A binder for the helix-turn-helix domain protein of Marivirga tractuosa had to cover a largely helical surface rich in aromatic and aliphatic side chains, with glutamates and a lysine among them. The chemical problem was to shield the nonpolar groups from water without stranding a charge. Every structure and binding effect described here came from in silico prediction, not measurement.

Target sequence: MLGQFYLSIVEELLKEYFADVLKEVRLEKGLTQQKLCDLANMERVVLSRIERKISFPSIPTLFRLCVVLGIKPSEIVKKVESRQNKA

Starting minibinder, 83 residues: SKEEFEDFLQFLIERSPPKIKEEIKKILEEPDPKKRFEGKQKLFEKIGKENPIEDEKDKIIFGFMFQALEYDAEEKLEEEENQ

Co-folded model of the target and the binder:
Amino acid sequence: MLGQFYLSIVEELLKEYFADVLKEVRLEKGLTQQKLCDLANMERVVLSRIERKISFPSIPTLFRLCVVLGIKPSEIVKKVESRQNKA
Amino acid sequence: SKEEFEDFLQFLIERSPPKIKEEIKKILEEPDPKKRFEGKQKLFEKIGKENPIEDEKDKIIFGFMFQALEYDAEEKLEEEENQ
Repeated sequence: MLGQFYLSIVEELLKEYFADVLKEVRLEKGLTQQKLCDLANMERVVLSRIERKISFPSIPTLFRLCVVLGIKPSEIVKKVESRQNKA
Repeated sequence: SKEEFEDFLQFLIERSPPKIKEEIKKILEEPDPKKRFEGKQKLFEKIGKENPIEDEKDKIIFGFMFQALEYDAEEKLEEEENQ
């Protein structure tokens, strides 16, 4: 199952960079985790796991977060893509 | 919305590594949900076995594409089951 092993590596990379980008965007908008969850109609534990790099959001969850944050999913991908140097 | 998801898919396709871009387009042109799912599975196994993507930016695009194709395939299968 070499394909599944490679996909696991890719998923871990995604979890790491996405969490950092999401937290960065959330803080730029001045939102706490609780406030973002309230606005996105999602449970705090779900967002916490994402920002702790434990899970990656489903496509519907990603879109809900983007709506509340006022950015497109493509903009999130661009930010993740550009994360070469962790500041 | 379905339009927002389709726009997102097109964005990911355009940024996909050239070596897999045409294969992704072929998967999305397949109207049969089961064949669409199988095509996705075969592509991802091929990448993992034969030509793993090494560039980190390309891995990131592929990761998002994998998640989008997974969601698309599951939605198409559920639509068929709920006829």

The binder initially engaged the target mainly through helices 1 and 4. In helix 1, Phe8 lay against target Phe63, Pro73, Ser74 and Val77, and Arg15 formed a salt bridge with target Glu81. In helix 4, Ile60, Phe62, Phe64 and Tyr71 covered further nonpolar surface, while helix 3 and the following loop met target Tyr6. Each variant carried mutations in the binder and was compared with the incumbent, the best design up to that point.

The first variant combined glycine 48 to aspartate, isoleucine 60 to glutamate and glutamine 67 to glutamate, and was expected to reduce affinity greatly. No reliable binding mode emerged. Binder Ile60 had rested on target Tyr17, Val80 and Glu81, so a carboxylate there could have been both shielded from water and repelled. The other new acids replaced residues beside target Tyr6 and Phe56, and any of the three might have been responsible.

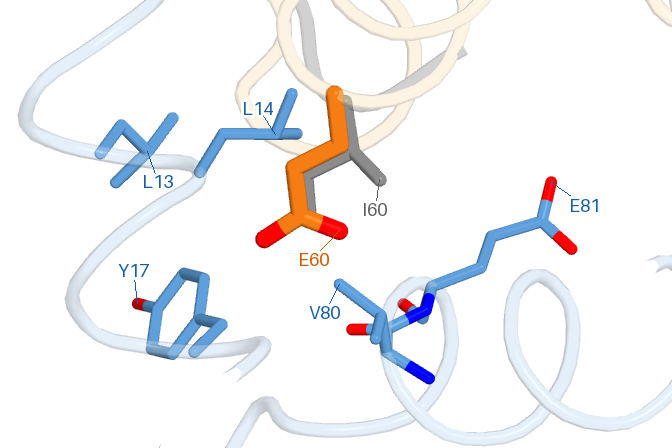
Isoleucine 60 to glutamate, overlaid on the incumbent's pose near target Tyr17, Val80 and Glu81, with the old side chain gray, the new one orange and target residues blue. The close-ups each come from a single predicted structure, whose polar contacts are dashed; a bond that most other predictions lack is treated as absent in the text.

Phenylalanine 11 to serine, in helix 1, was predicted to be neutral. The ring had covered target Ser74, Val77 and Lys78, whereas serine only grazed Ser74. Binder Ile60 gained contact with target Leu13 and Leu14, and binder Phe64 with target Phe18, which may have compensated. The starting design remained the incumbent.

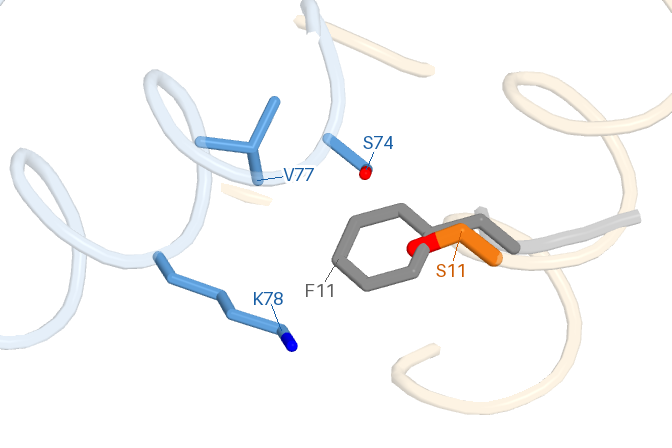
Phenylalanine 11 to serine, with target Ser74, Val77 and Lys78.

A helix 1 variant with phenylalanine 8 to methionine, leucine 12 to valine and arginine 15 to tyrosine underperformed severely in silico. It could not be placed on the target with confidence. The mutations removed the ring facing target Phe63, shortened a side chain near target Val77 and eliminated the charge paired with target Glu81. Their separate costs were unknown.

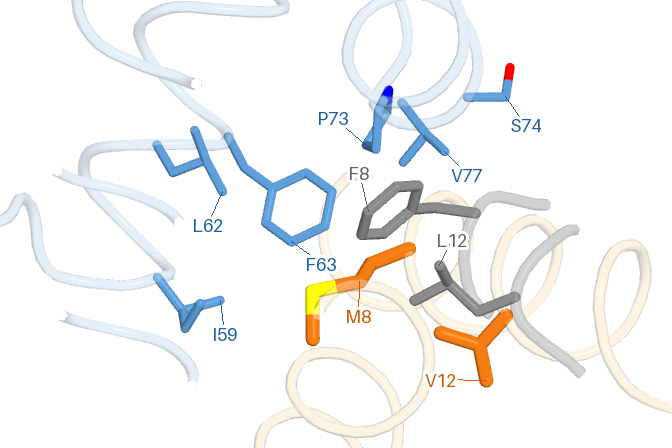
Phenylalanine 8 to methionine and leucine 12 to valine, with target Phe63, Pro73 and Val77.

Together, lysine 49 to asparagine, glutamate 56 to aspartate and phenylalanine 62 to leucine left predicted affinity about the same. Binder Leu62 only brushed target Tyr6 and Val10, where the ring had packed against both and against Leu7. However, binder Asn49 hydrogen-bonded to the backbone of target Gly3, and binder Asp56 settled against target Leu13 and Gln84. Gains and losses may have cancelled, and none of these mutations was kept.

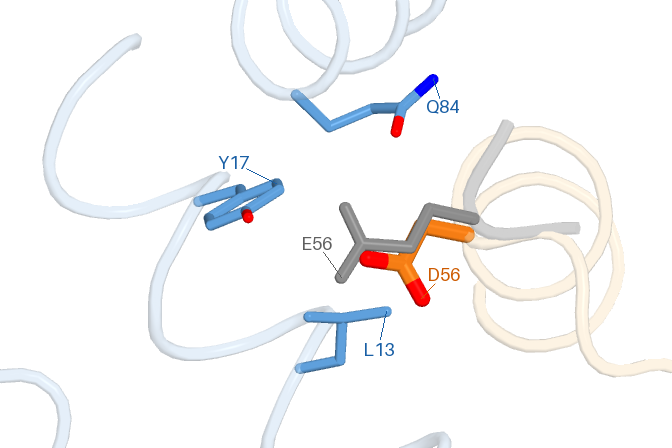
Glutamate 56 to aspartate, with target Leu13, Tyr17 and Gln84.

Phenylalanine 44 to tyrosine, lysine 57 to arginine and lysine 59 to glutamine were jointly predicted to be neutral. Binder Tyr44 lay more closely against target Leu7, Arg57 kept target Glu81 but lost Gln84, and Gln59 moved from target Leu13 to Val10. These small exchanges apparently offered no net advantage.

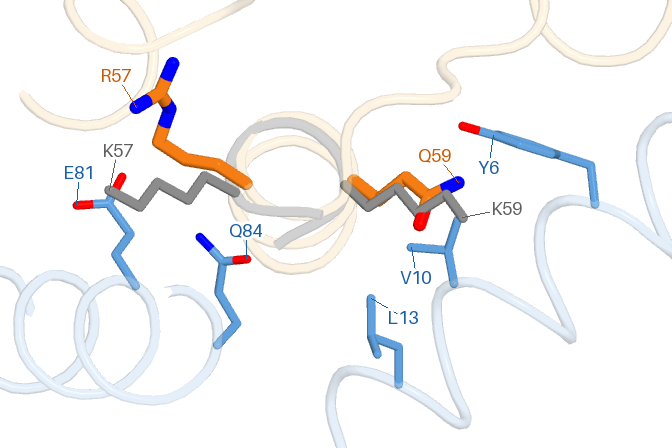
Lysine 57 to arginine and lysine 59 to glutamine, with target Val10, Leu13, Glu81 and Gln84.

On its own, lysine 57 to arginine performed on a par with the incumbent in silico. This helix 4 side chain again stayed against target Glu81 and released Gln84. Arginine preserved the positive charge but formed no salt bridge here, and lysine was retained.

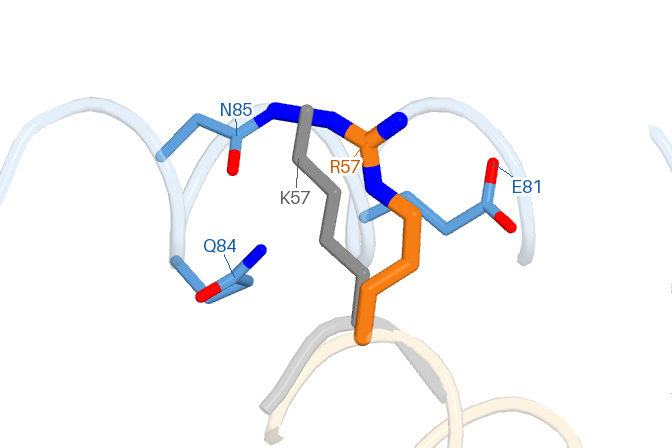
Lysine 57 to arginine, with target Glu81, Gln84 and Asn85.

Combining phenylalanine 8 to lysine, arginine 15 to glutamate and glycine 63 to aspartate gave a far poorer predicted binder. The modelled complex was too uncertain to interpret, but each mutation was chemically suspect. Lysine brought charge to the patch around target Phe63, glutamate turned attraction to target Glu81 into likely repulsion, and aspartate replaced a helix 4 glycine close to target Val10 and Leu14.

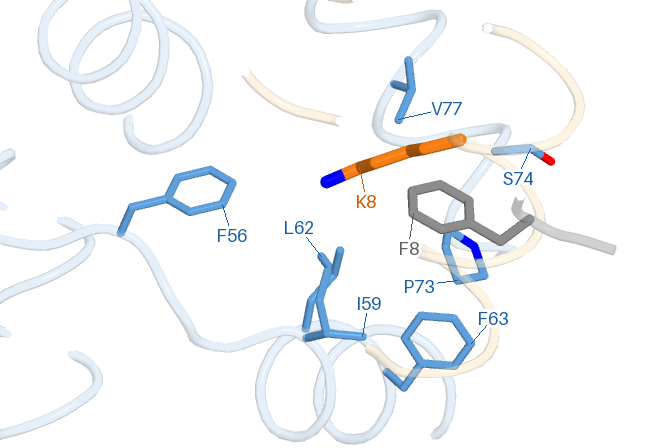
Phenylalanine 8 to lysine, overlaid on the incumbent's pose near target Phe63, Pro73 and Val77.

Glutamate 4 to valine, isoleucine 47 to valine and glycine 48 to alanine were together expected to enhance affinity. Binder Val4 kept the contact with target Phe63 and added Pro73, plausibly suiting that nonpolar surface better than an acid. In helix 3, Val47 still met target Tyr6, and Ala48 packed against target Gly3 and Tyr6, which glycine had only skimmed. Alanine also generally favors helices. Credit could not be divided, and all three mutations passed into the new incumbent.

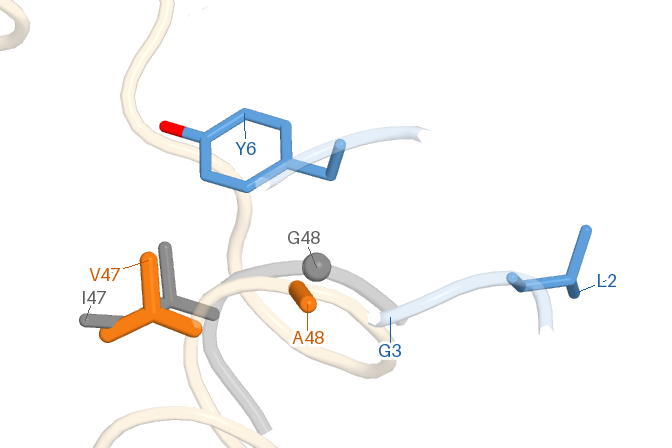
Glycine 48 to alanine and isoleucine 47 to valine, with target Leu2, Gly3 and Tyr6.

Phenylalanine 62 to glutamine was predicted to be deleterious. The helix 4 ring had packed against target Tyr6 and Val10, and the amide offered a hydrogen bond to Tyr6 instead. Binder Glu56 also lost its contact with target Leu13 and its hydrogen bond to Tyr17. Since leucine had been tolerated at position 62, albeit with other mutations, nonpolar character seemed more important there than aromaticity. Phenylalanine stayed.

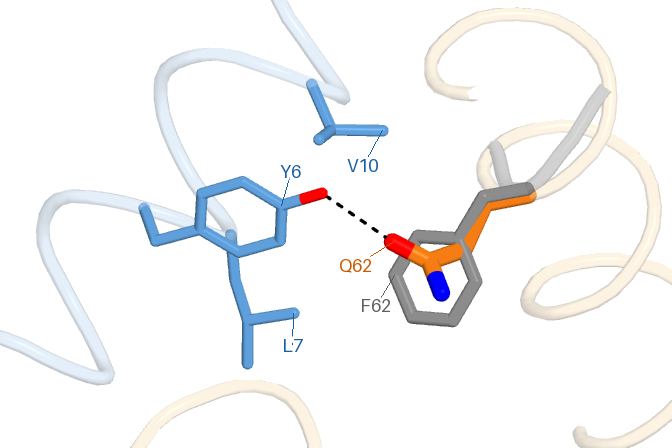
Phenylalanine 62 to glutamine, with target Tyr6, Leu7 and Val10.

Lysine 57 to arginine, applied to the new incumbent, made no appreciable difference to predicted affinity. As before, it kept target Glu81 and lost Gln84, suggesting that either basic side chain served.

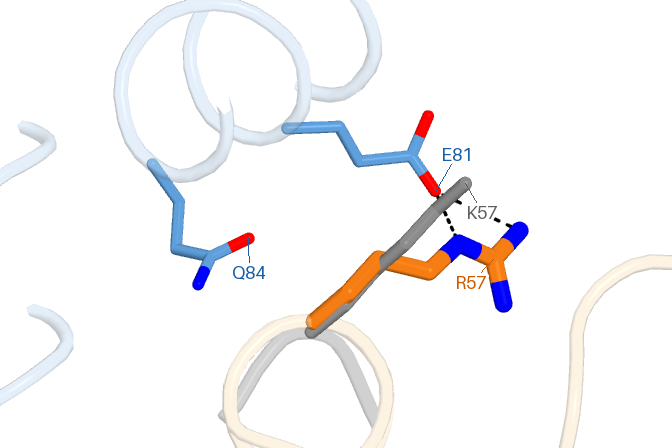
Lysine 57 to arginine, with target Glu81 and Gln84.

Asparagine 51 to glutamine was predicted to be neutral. Neither amide made a persistent target contact from this loop position. Elsewhere, binder Lys49 gained target Gly3, while several contacts faded, including that of binder Val4 with target Pro73, without evident cost.

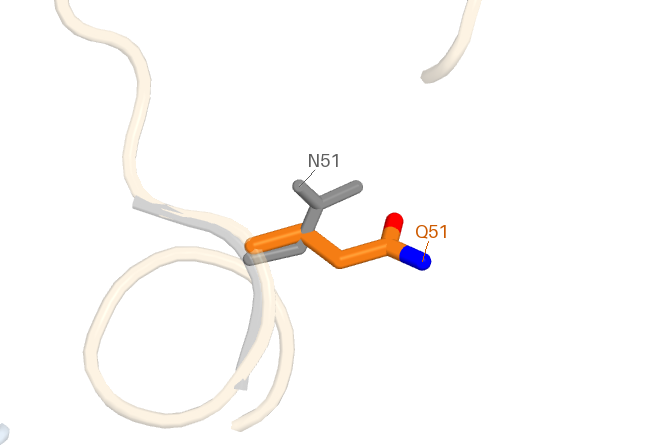
Asparagine 51 to glutamine, with no target residue near enough to show.

A variant with alanine 48 to glycine, isoleucine 53 to valine and lysine 57 to arginine roughly matched the incumbent in silico. Binder Gly48 loosened the packing on target Gly3 and Tyr6, while Val53 preserved a backbone hydrogen bond to Tyr6. This time binder Arg57 formed a salt bridge with target Glu81. Either that offset the lost methyl group or Ala48 had contributed little. The incumbent was unchanged.

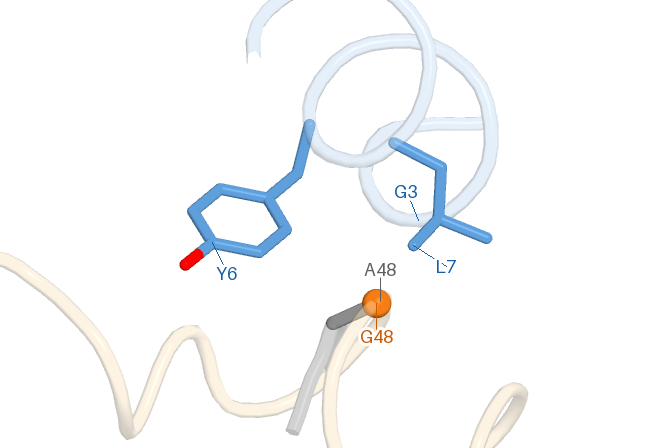
Alanine 48 to glycine, with target Gly3, Tyr6 and Leu7.

Phenylalanine 8 to tryptophan, isoleucine 53 to leucine and phenylalanine 64 to leucine produced neither a better nor a poorer predicted binder. Binder Trp8 still covered target Phe63, Pro73 and Val77, and Leu53 kept the backbone bond to target Tyr6. Binder Leu64 retained target Leu14 and Phe56 but traded Val77 and Val80 for Phe18, while binder Gln67 gained a hydrogen bond to the backbone of target Pro57. The surface seemed able to accommodate differently shaped hydrophobic groups.

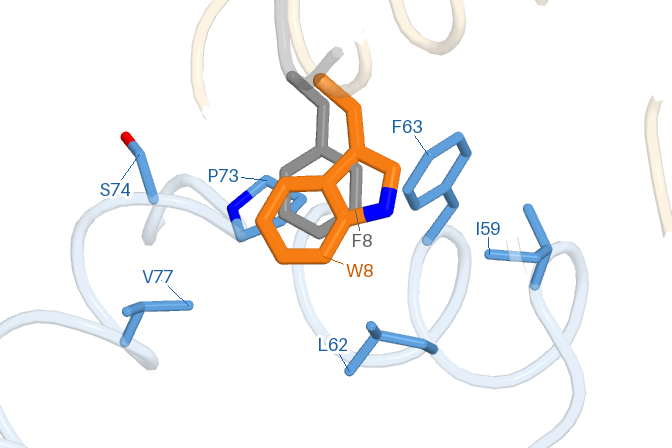
Phenylalanine 8 to tryptophan, with target Phe63, Pro73 and Val77.

Leucine 12 to aspartate, glycine 63 to arginine and tyrosine 71 to isoleucine were collectively predicted to be strongly deleterious. No dependable complex was obtained. Aspartate put charge where leucine had met target Val77, arginine added charge and bulk near target Val10 and Leu14, and isoleucine removed the ring lying on target Ile59 and Pro60. Any of these could have disrupted the fit.

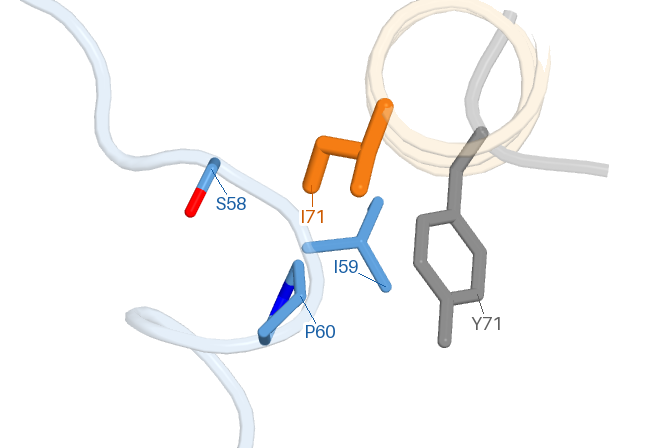
Tyrosine 71 to isoleucine, overlaid on the incumbent's pose near target Ser58, Ile59 and Pro60.

Phenylalanine 8 to leucine was expected to leave affinity essentially unchanged. The smaller side chain held target Phe63 and Pro73 but no longer reached Ser74 or Val77, and binder Asp7 picked up a hydrogen bond to target Ser74. A ring thus appeared dispensable in this setting, although the incumbent kept it.

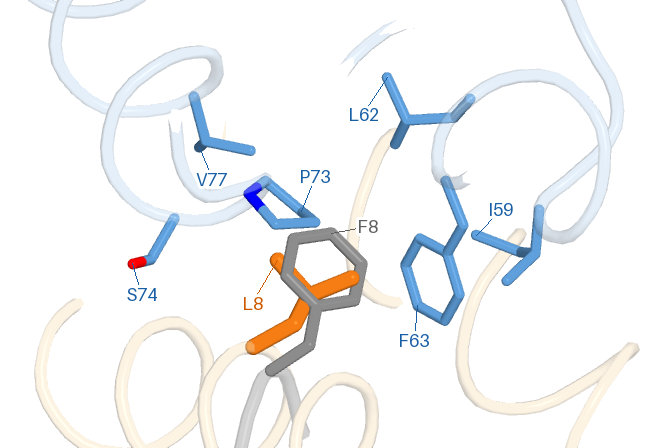
Phenylalanine 8 to leucine, with target Phe63, Pro73, Ser74 and Val77.

Phenylalanine 8 to leucine, joined by phenylalanine 11 to alanine and lysine 59 to isoleucine, underperformed by a wide margin in silico. Its placement on the target was unresolved. Shrinking binder position 8 or 11 separately had been tolerated, so losing both rings may have left too little cover around target Ser74 and Val77. The new isoleucine, replacing a lysine beside target Leu13, could also have contributed.

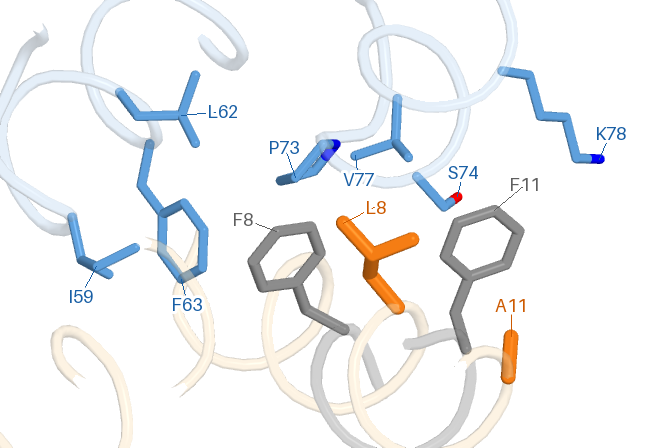
Phenylalanine 8 to leucine and phenylalanine 11 to alanine, overlaid on the incumbent's pose near target Phe63, Ser74, Val77 and Lys78.

Glutamine 67 to histidine was predicted to be beneficial. Like glutamine, this helix 4 histidine lay against target Phe56, but it also hydrogen-bonded to target Glu11. Imidazole offers both a flat face and a hydrogen-bond donor, which probably suited an aromatic ring neighboring a carboxylate. That same carboxylate might have disfavored the earlier glutamate at position 67. This variant became the incumbent.

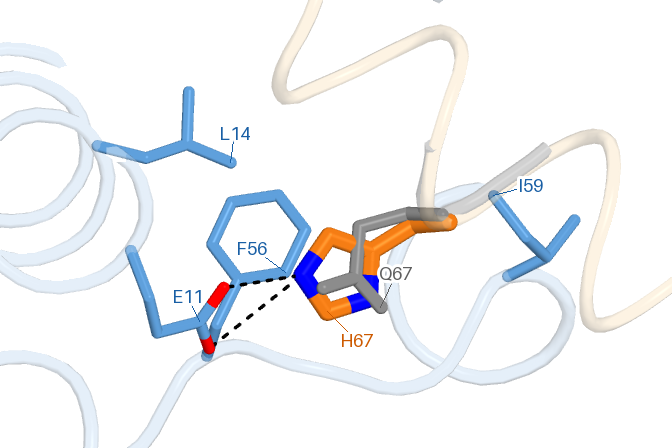
Glutamine 67 to histidine, with target Glu11, Leu14, Phe56 and Ile59.

That incumbent was the best design overall, with a confidently modelled interface, and it outperformed the starting design in silico. It carried glutamate 4 to valine, isoleucine 47 to valine, glycine 48 to alanine and glutamine 67 to histidine.

Final sequence: SKEVFEDFLQFLIERSPPKIKEEIKKILEEPDPKKRFEGKQKLFEKVAKENPIEDEKDKIIFGFMFHALEYDAEEKLEEEENQ

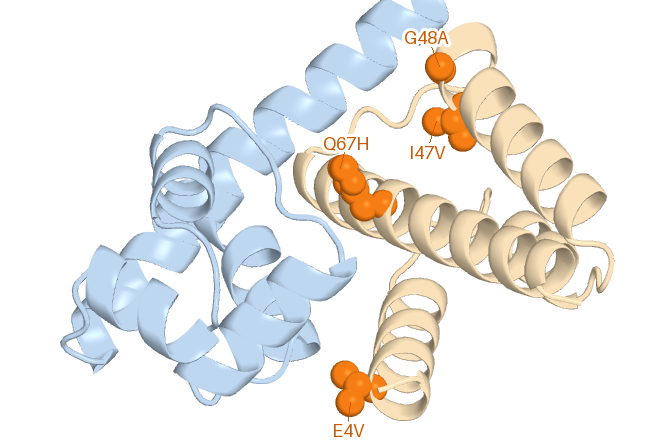
The final complex, with the target pale blue, the binder pale orange and side chains that differ from the start as orange spheres.

Overall, the predictions favored broad nonpolar cover from helices 1 and 4. Binder position 8 accepted phenylalanine, tryptophan or leucine against target Phe63 and Pro73, and position 11 could be small while Phe8 remained. Position 62 favored a hydrophobic group beside target Val10, and position 64 accepted phenylalanine or leucine against target Leu14 and Phe56. Binder Leu12, Ile60 and Tyr71 supplied further packing, though none was tested alone. Val4, Val47 and Ala48 were favored as a set. Among polar residues, the clearest preference was for histidine 67 between target Glu11 and Phe56, while Arg15 and either basic residue at 57 complemented target Glu81.

The predictions argued directly against trading the packing at binder position 62 for glutamine's hydrogen bond. On the weaker evidence of combined mutations, they also argued against shrinking both Phe8 and Phe11, giving up the Arg15 salt bridge, placing acids at 48 or 67, and introducing charge at 8, 12, 60 or 63, where the binder faced nonpolar parts of the target.